Scientist: A tryptophan on a loop near the end of the chain is the landmark of this site on our target, a bacterial HNH endonuclease.

The target sequence is: MPRISKRLRKRIAETSHFCCEYCQTAQETSGAQMHIEHIIPLSRGGRSTENNLCYSCAWCNSFKWAKTHGIDPESGKQTPLFHPRKQKWREHFRWSDNGTIIVGLTGVGRATVVTLQLNNEYIVPARRHWVEAGWHPPTLPKEK

The starting design, a 64-residue minibinder, is: MDFENLEELIDLIEKEFDEEFYKMFKKIYKDFRKKHPEKSEKQLLKIAYYSTIFDYPGIQRLRQ

Structure prediction before any mutation:
């Protein structure tokens, strides 16, 4: 299994601005352990290259795991999950409820919210306290 | 959840969670105290607690 070098890991983390590329949880805000993960898993032909690697929190890493698709609850159809290297977060998601809830704007966005449980009962209270501290949501470049 | 200080939060943690959680919480809280010396103890305790909840691998087991 190809190893991901320290240099590549650092570049992915810096390119993500140290935020989970699915839920935008910032490492600095949360203190969470972050992962470098394959967007398309090796088992499905993914490669250990920058265009197939992303920075994610433990929750998103665990619930995504090897999935590439989920069910869009609006259409009921199998739908591709958000791809951080090919898609822009702001075209598929937005913040609501004072920065505590992620709303899916497209089939991709909705399937990702449900499949990765982006509004689970643990992250929503955490976001509320981060917002109260003035740390959340993160300020990210428009191209994200 | 309400608490005023570290002692009260430790009592809550001991009732609801295990040693792994407590070790994670201490590490996160200690790091936050270093990084954010201007924030109150109560605010940092609350943030550290919810951050630990979010990142704790056993939380799903506690739900079952």
């Amino acid at each position: 299994m190809p190893r991901i070098s320290k240099r590549l890991r650092k570049r992915i983390a810096e390119t993500s601005h140290f935020c989970c590329e699915y839920c935008q949880t910032a490492q600095e805000t949360s203190g969470a352990q972050m992962h470098i993960e394959h967007i398309i898993p090796l088992s499905r032909g993914g490669r250990s290259t920058e265009n197939n690697l992303c920075y994610s929190c433990a929750w998103c890493n665990s619930f995504k795991w090897a999935k590439t698709h989920g069910i869009d609850p609006e259409s009921g159809k199998q739908t591709p999950l958000f791809h951080p290297r090919k898609q822009k977060w702001r075209e598929h998601f937005r913040w609501s409820d004072n920065g505590t809830i992620i709303v899916g704007l497209t089939g991709v966005g909705r399937a990702t919210v449900v499949t990765l449980q982006l509004n689970n009962e643990y992250i929503v209270p955490a976001r509320r306290h981060w917002v109260e501290a003035g740390w959340h949501p993160p300020t990210l470049p428009k191209e994200k | 959840m309400d608490f005023e200080n570290l002692e009260e939060l430790i009592d809550l943690i001991e009732k609801e969670f295990d040693e792994e959680f407590y070790k994670m919480f201490k590490k996160i809280y200690k790091d936050f105290r270093k990084k954010h010396p201007e924030k109150s103890e109560k605010q940092l305790l609350k943030i550290a607690y919810y951050s630990t909840i979010f990142d704790y691998p056993g939380i799903q087991r506690l739900r079952q």

How do the two meet?

Colleague: That tryptophan is the target's W135, part of an aromatic-rich surface that includes W59, Y122, H129 and W130. The binder lays its third helix across this surface. All the structures and outcomes here are computed, and none has been confirmed by experiment.

Scientist: What does the binder mutation N5D do, in the loop near its N-terminus?

Colleague: Predicted binding is unchanged. Neither asparagine nor aspartate makes lasting contact with the target, so the new charge has no evident partner. The starting design remains the incumbent, the one to beat.

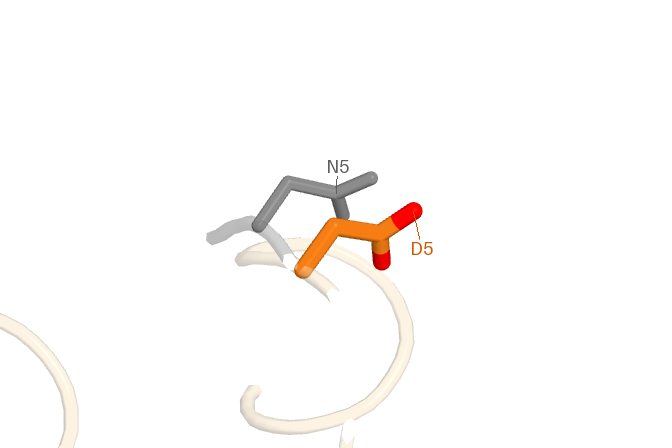
N5D, with the old side chain gray and the new one orange; target residues, blue in close-ups, are too distant to appear. Only one of the repeated predictions is pictured each time, with dashes for its possible hydrogen bonds; the text goes by what most predictions agree on, which may be fewer bonds.

Scientist: And D55N, in the third helix?

Colleague: This design outperforms the start in silico and becomes the incumbent. Like the aspartate, the asparagine rests against the target's A32 and hydrogen-bonds to the Q33 backbone, but it also bonds to the G31 backbone. An amide can donate hydrogen bonds to backbone carbonyls, which a carboxylate cannot, and that may outweigh the loss of contact between binder I59 and target Y122.

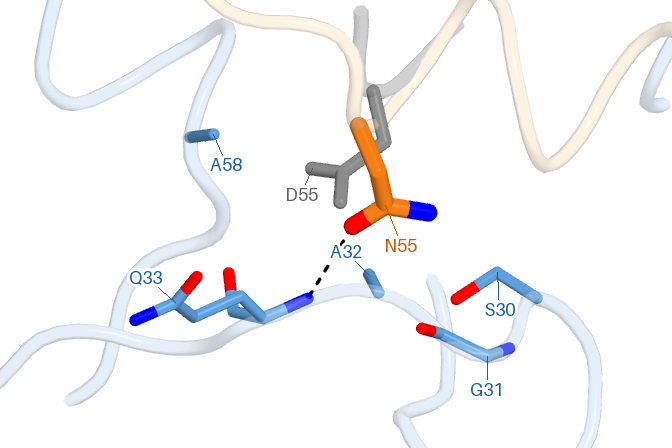
D55N beside target residues S30, G31, A32 and Q33.

Scientist: How does F32H fare, in the second helix?

Colleague: Predicted binding is greatly improved, and the mutation is kept. The phenylalanine only grazes the target's E28 and T29, whereas histidine sits against T29 and W135 and hydrogen-bonds to the T29 backbone. A smaller, polar ring probably suits a spot offering both backbone groups and an aromatic neighbour. Nearby hydrogen bonds shift too: binder S51 trades the target's S30 backbone for W130, and binder N55 trades the G31 backbone for that of S30.

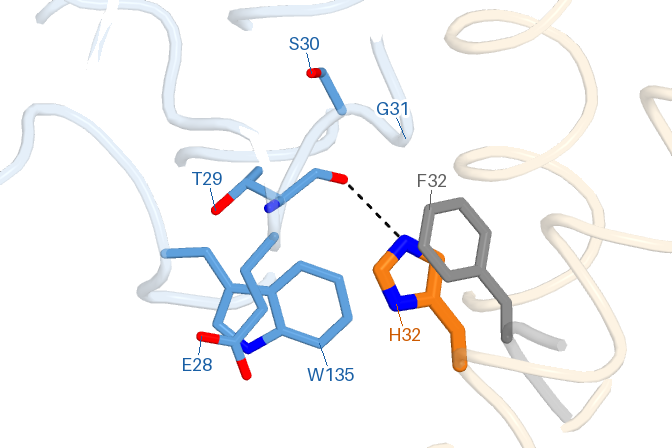
F32H with target residues E28, T29 and W135.

Scientist: What about S51P, in the third helix?

Colleague: It is predicted to be severely damaging. The serine hydrogen-bonds to target W130, and with proline the binder cannot be placed reliably at all. Proline removes the hydroxyl and tends to distort helices, so either effect could be responsible. Serine stays.

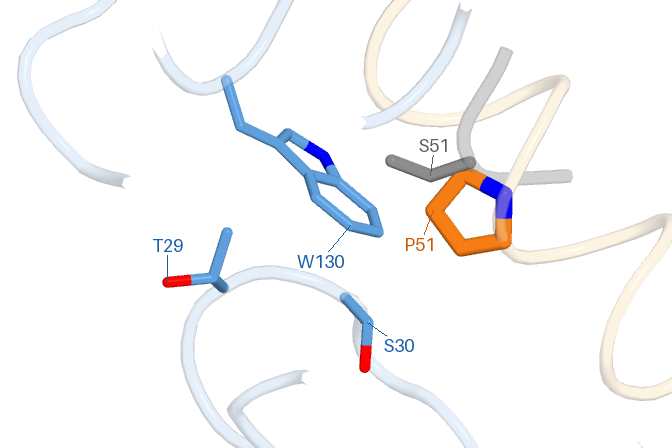
S51P with target residues T29, S30 and W130.

Scientist: And one position earlier, Y50M?

Colleague: That design is expected to be a much weaker binder, so it is dropped. Both side chains lie against the target's P125, A126 and H129, so the contacts alone don't explain the difference. Perhaps a broad, rigid ring covers this stretch of target helix better than a flexible chain.

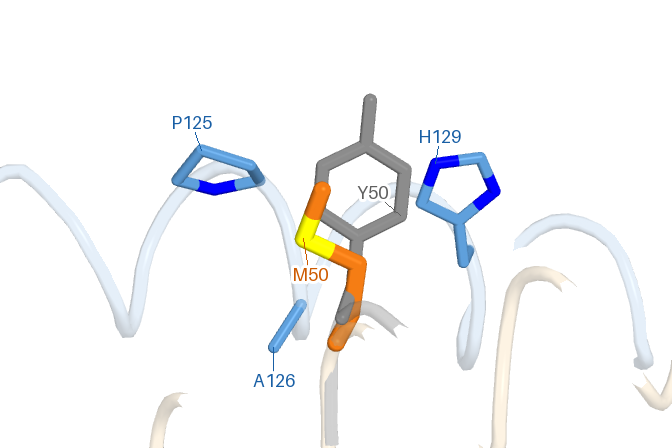
Y50M alongside target residues P125, A126 and H129.

Scientist: What happens with I59L, further along the same binder helix?

Colleague: It is predicted to be tolerated, with no gain to displace the incumbent. Isoleucine touches the target's W59 and Y122, while leucine retains only Y122. Reaching W59 from here seems to matter little.

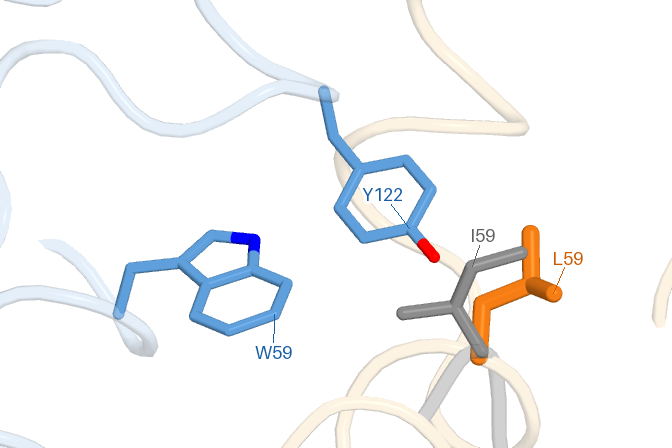
I59L near target residues W59 and Y122.

Scientist: How about I47Y, earlier in that helix?

Colleague: It underperforms badly in silico and is set aside. The isoleucine nestles against the target's H129 and W135, but the tyrosine design has no trustworthy bound arrangement. The space may be particular about shape, although there are no dependable new contacts to confirm that.

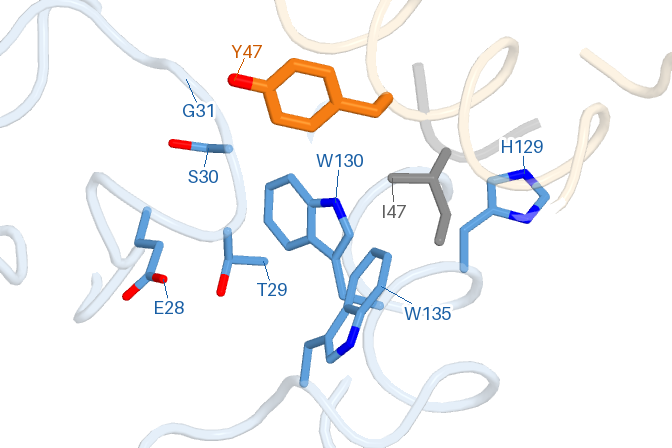
I47Y with target residues including T29, H129, W130 and W135.

Scientist: And its neighbour, with K46Q?

Colleague: Predicted binding is about the same, and the incumbent keeps its lysine. Either side chain leans on target H129, which suggests that this contact doesn't need a positive charge.

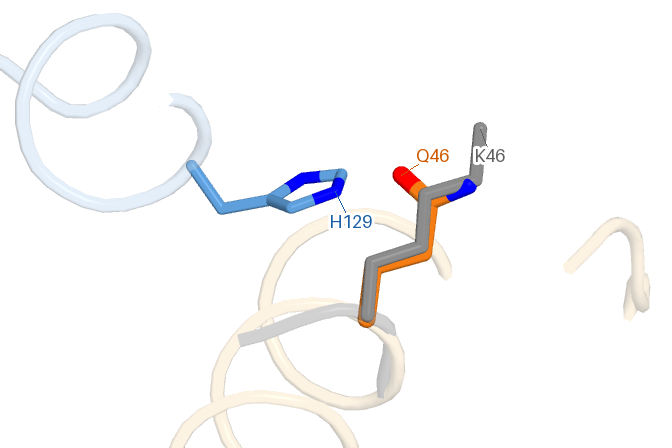
K46Q next to target residue H129.

Scientist: What does F54M do, midway along the third helix?

Colleague: Predicted binding is reduced, so phenylalanine stays. Its ring lies among the target's T25, W59, I123 and W130, and its backbone hydrogen-bonds to W59. Methionine still touches W59 and I123 but gives up the rest. Binder S51 also switches its hydrogen bond from target W130 to the S30 backbone, and binder N55 loses its bond to S30. It probably takes a ring to fill this hydrophobic hollow and keep the neighbours aligned.

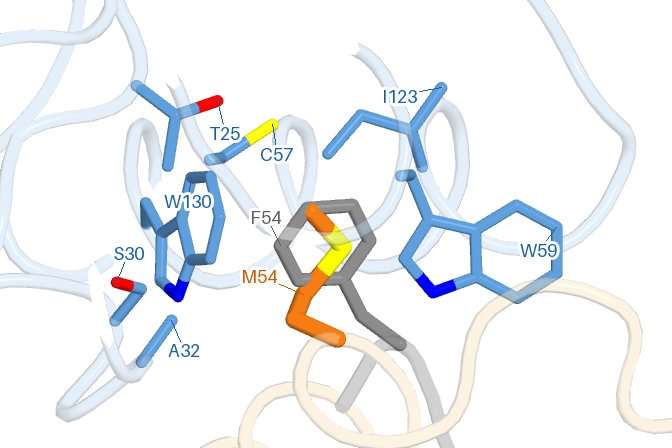
F54M among target residues T25, C57, W59, I123 and W130.

Scientist: Back at binder position 51, how does S51Q compare?

Colleague: It is expected to hurt a great deal and isn't kept. Glutamine lies against the target's S30 and G31 instead of hydrogen-bonding to W130, and binder H32 loses its hold on target T29. The longer side chain may push that part of the interface apart.

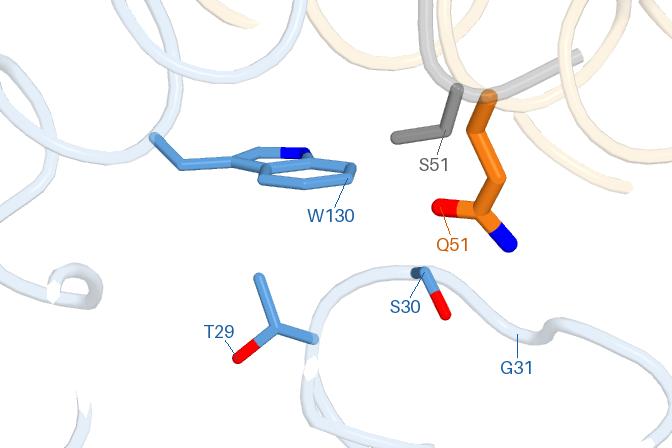
S51Q beside target residues T29, S30, G31 and W130.

Scientist: And I47M?

Colleague: Predicted binding is sharply reduced, and the incumbent stands. Where isoleucine meets the target's H129 and W135, methionine leaves the binder's placement uncertain. Taken with the tyrosine result, this suggests that hydrophobicity isn't enough and that the compact, branched shape matters.

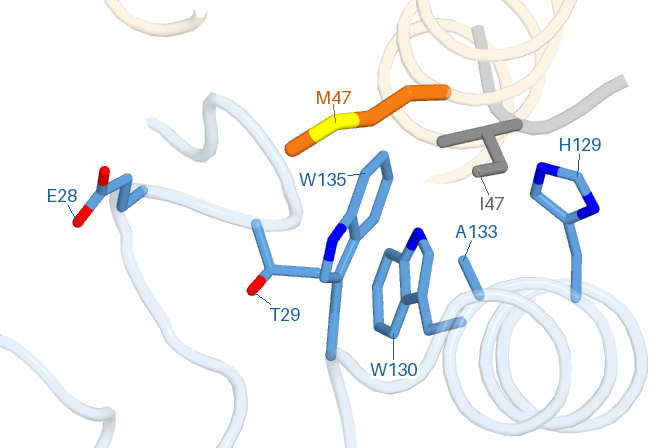
I47M with target residues including H129, W130, A133 and W135.

Scientist: What comes of I59V?

Colleague: This design is level with the incumbent in silico, so isoleucine remains. Valine keeps the contact with target Y122 and loses W59, while binder R63 comes away from Y122. As with leucine, the exact aliphatic shape appears unimportant here.

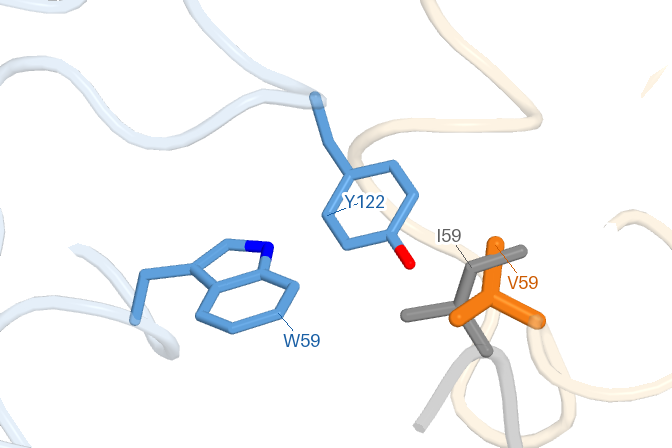
I59V near target residues W59 and Y122.

Scientist: In the second helix, what is the effect of I28H?

Colleague: It is predicted to be highly damaging and is discarded. Isoleucine just brushes target S30, and histidine settles against G31. Binder H32 then loses its T29 hydrogen bond and its contacts with the target's T29 and W135. Binder S51 and N55 gain hydrogen bonds to the target backbone, but these apparently cannot make up for dislodging H32.

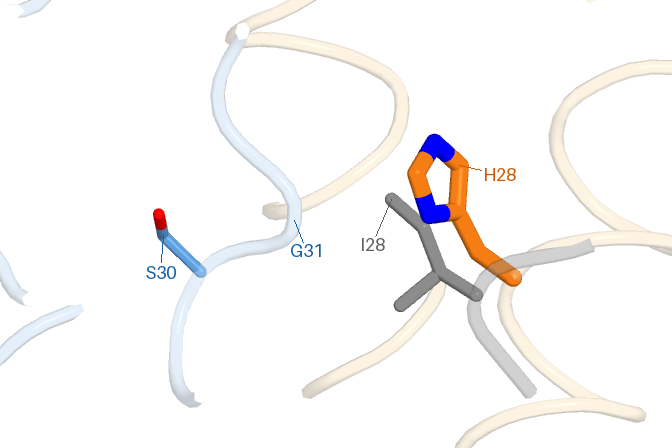
I28H beside target residues S30 and G31.

Scientist: And P57G, within the third helix?

Colleague: The design is expected to be a much stronger binder, and it takes over as the incumbent. Proline has no lasting target contact and glycine only skims target W59, so the benefit looks indirect. Binder R61 now meets the target's W59 and S62, and binder F54 reaches Y122, while binder I59 and R63 leave Y122 and Q60 leaves W59. Removing a proline from the helix plausibly lets its end settle differently on the target.

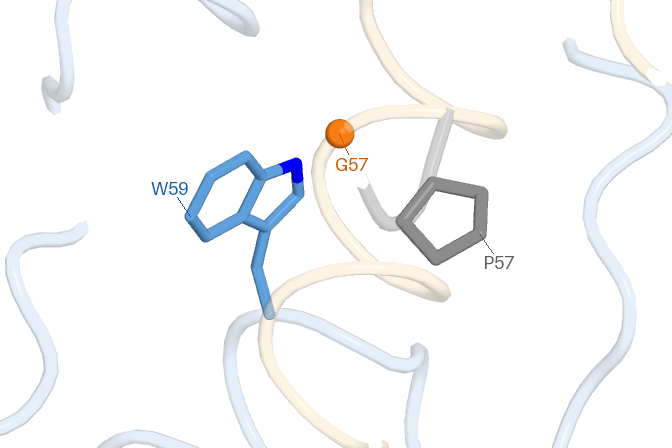
P57G with target residue W59.

Scientist: How does F54Y do against this incumbent?

Colleague: Predicted binding is essentially unchanged, and phenylalanine is retained. Both rings contact the target's T25, C57, W59, Y122, I123 and W130, and both residues make the backbone hydrogen bond to W59. Set beside methionine, this points to the aromatic ring as the useful feature, with room for a hydroxyl.

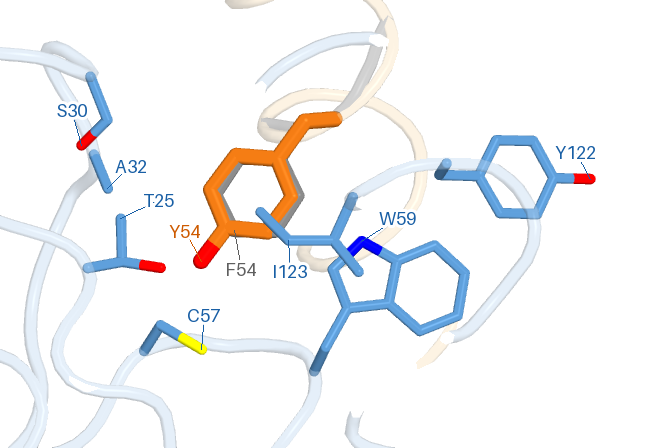
F54Y among target residues T25, C57, W59, Y122 and I123.

Scientist: What about G58Y, a helical turn further on?

Colleague: It underperforms the incumbent in silico, so glycine stays. Glycine hardly reaches the target's A58 and W59, and tyrosine presses against both. However, binder F54 loses target T25 and C57, and binder N55 loses target A32. The added bulk seems to gain its contacts at the expense of more useful ones.

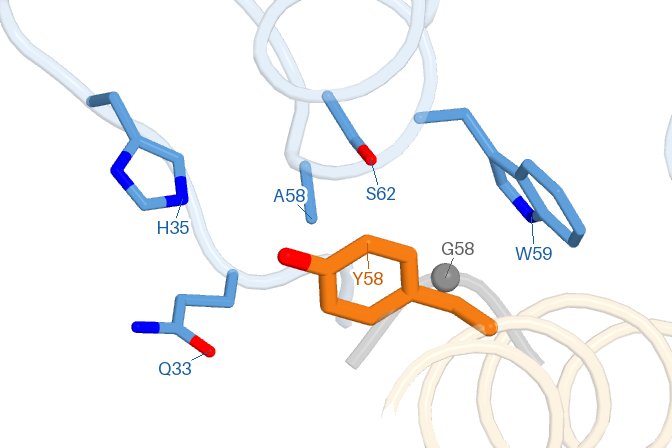
G58Y with target residues Q33, H35, A58, W59 and S62.

Scientist: And L9A, in the first helix?

Colleague: It is predicted to be advantageous and is carried forward. Neither leucine nor alanine has a steady contact with the target, so the contacts don't explain the gain. A change in how the binder's own helices fit together is one possibility.

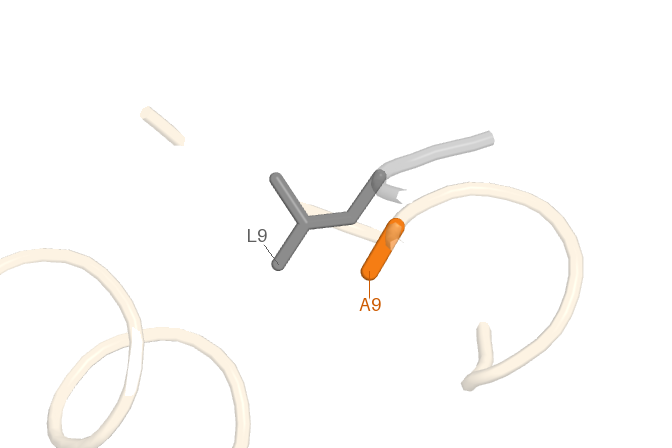
L9A, with no target residue close enough to be drawn.

Scientist: What does S51E do?

Colleague: Predicted binding is greatly reduced, and the incumbent holds. Glutamate touches the target's S30 and W130 but lacks serine's hydrogen bond to W130. Binder H32 again loses target T29, and binder I28 loses G31. Since neutral glutamine also disturbs H32, size and the missing hydroxyl are likelier causes than charge alone.

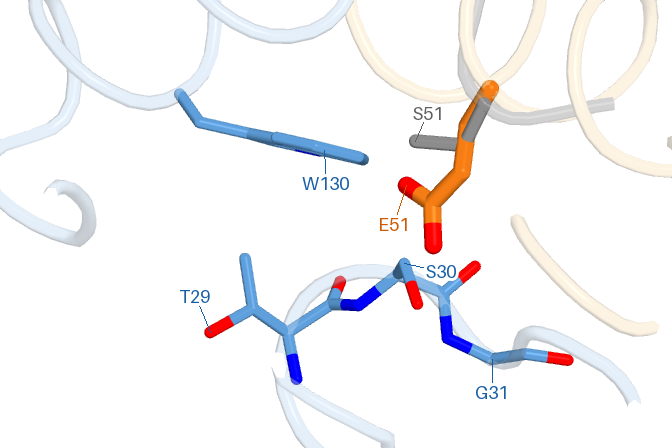
S51E beside target residues T29, S30, G31 and W130.

Scientist: Which design is best overall?

Colleague: The one carrying D55N+F32H+P57G+L9A. It far outperforms the start in silico, and its interface is predicted with confidence.

Its sequence is: MDFENLEEAIDLIEKEFDEEFYKMFKKIYKDHRKKHPEKSEKQLLKIAYYSTIFNYGGIQRLRQ

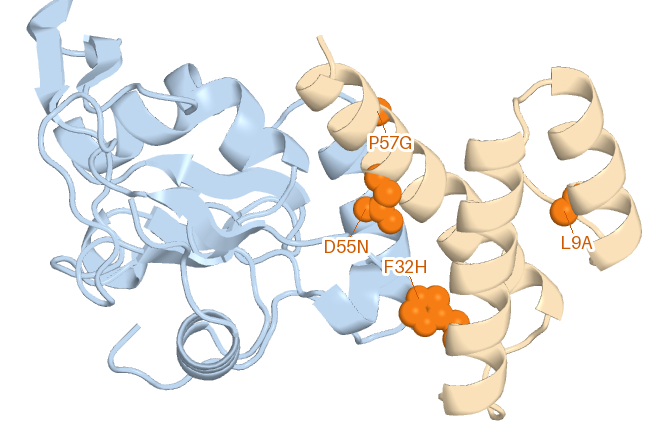
The whole final complex, with the target pale blue, the binder pale orange and the side chains that differ from the start as orange spheres.

Scientist: So what does this target want from a binder?

Colleague: The predictions favor a helix presenting an aromatic ring at 54 to the hollow around target W59, I123 and W130, a tyrosine at 50 to target P125 and H129, and a compact, branched isoleucine at 47 to target H129 and W135. Alongside these, they favor well-fitted polar groups: serine at 51 for target W130, histidine at 32 for the target's T29 backbone and W135, and asparagine at 55 for the target backbone around S30. Binder positions 46 and 59 accept conservative changes, and alanine is preferred to leucine at 9, away from the interface.

The predictions argue against proline at 51 or 57, methionine in place of the rings at 50 and 54, and longer side chains at 47 or 51. They also disfavor histidine at 28 and tyrosine at 58, where a new contact comes at the cost of those made by the binder's H32 or F54.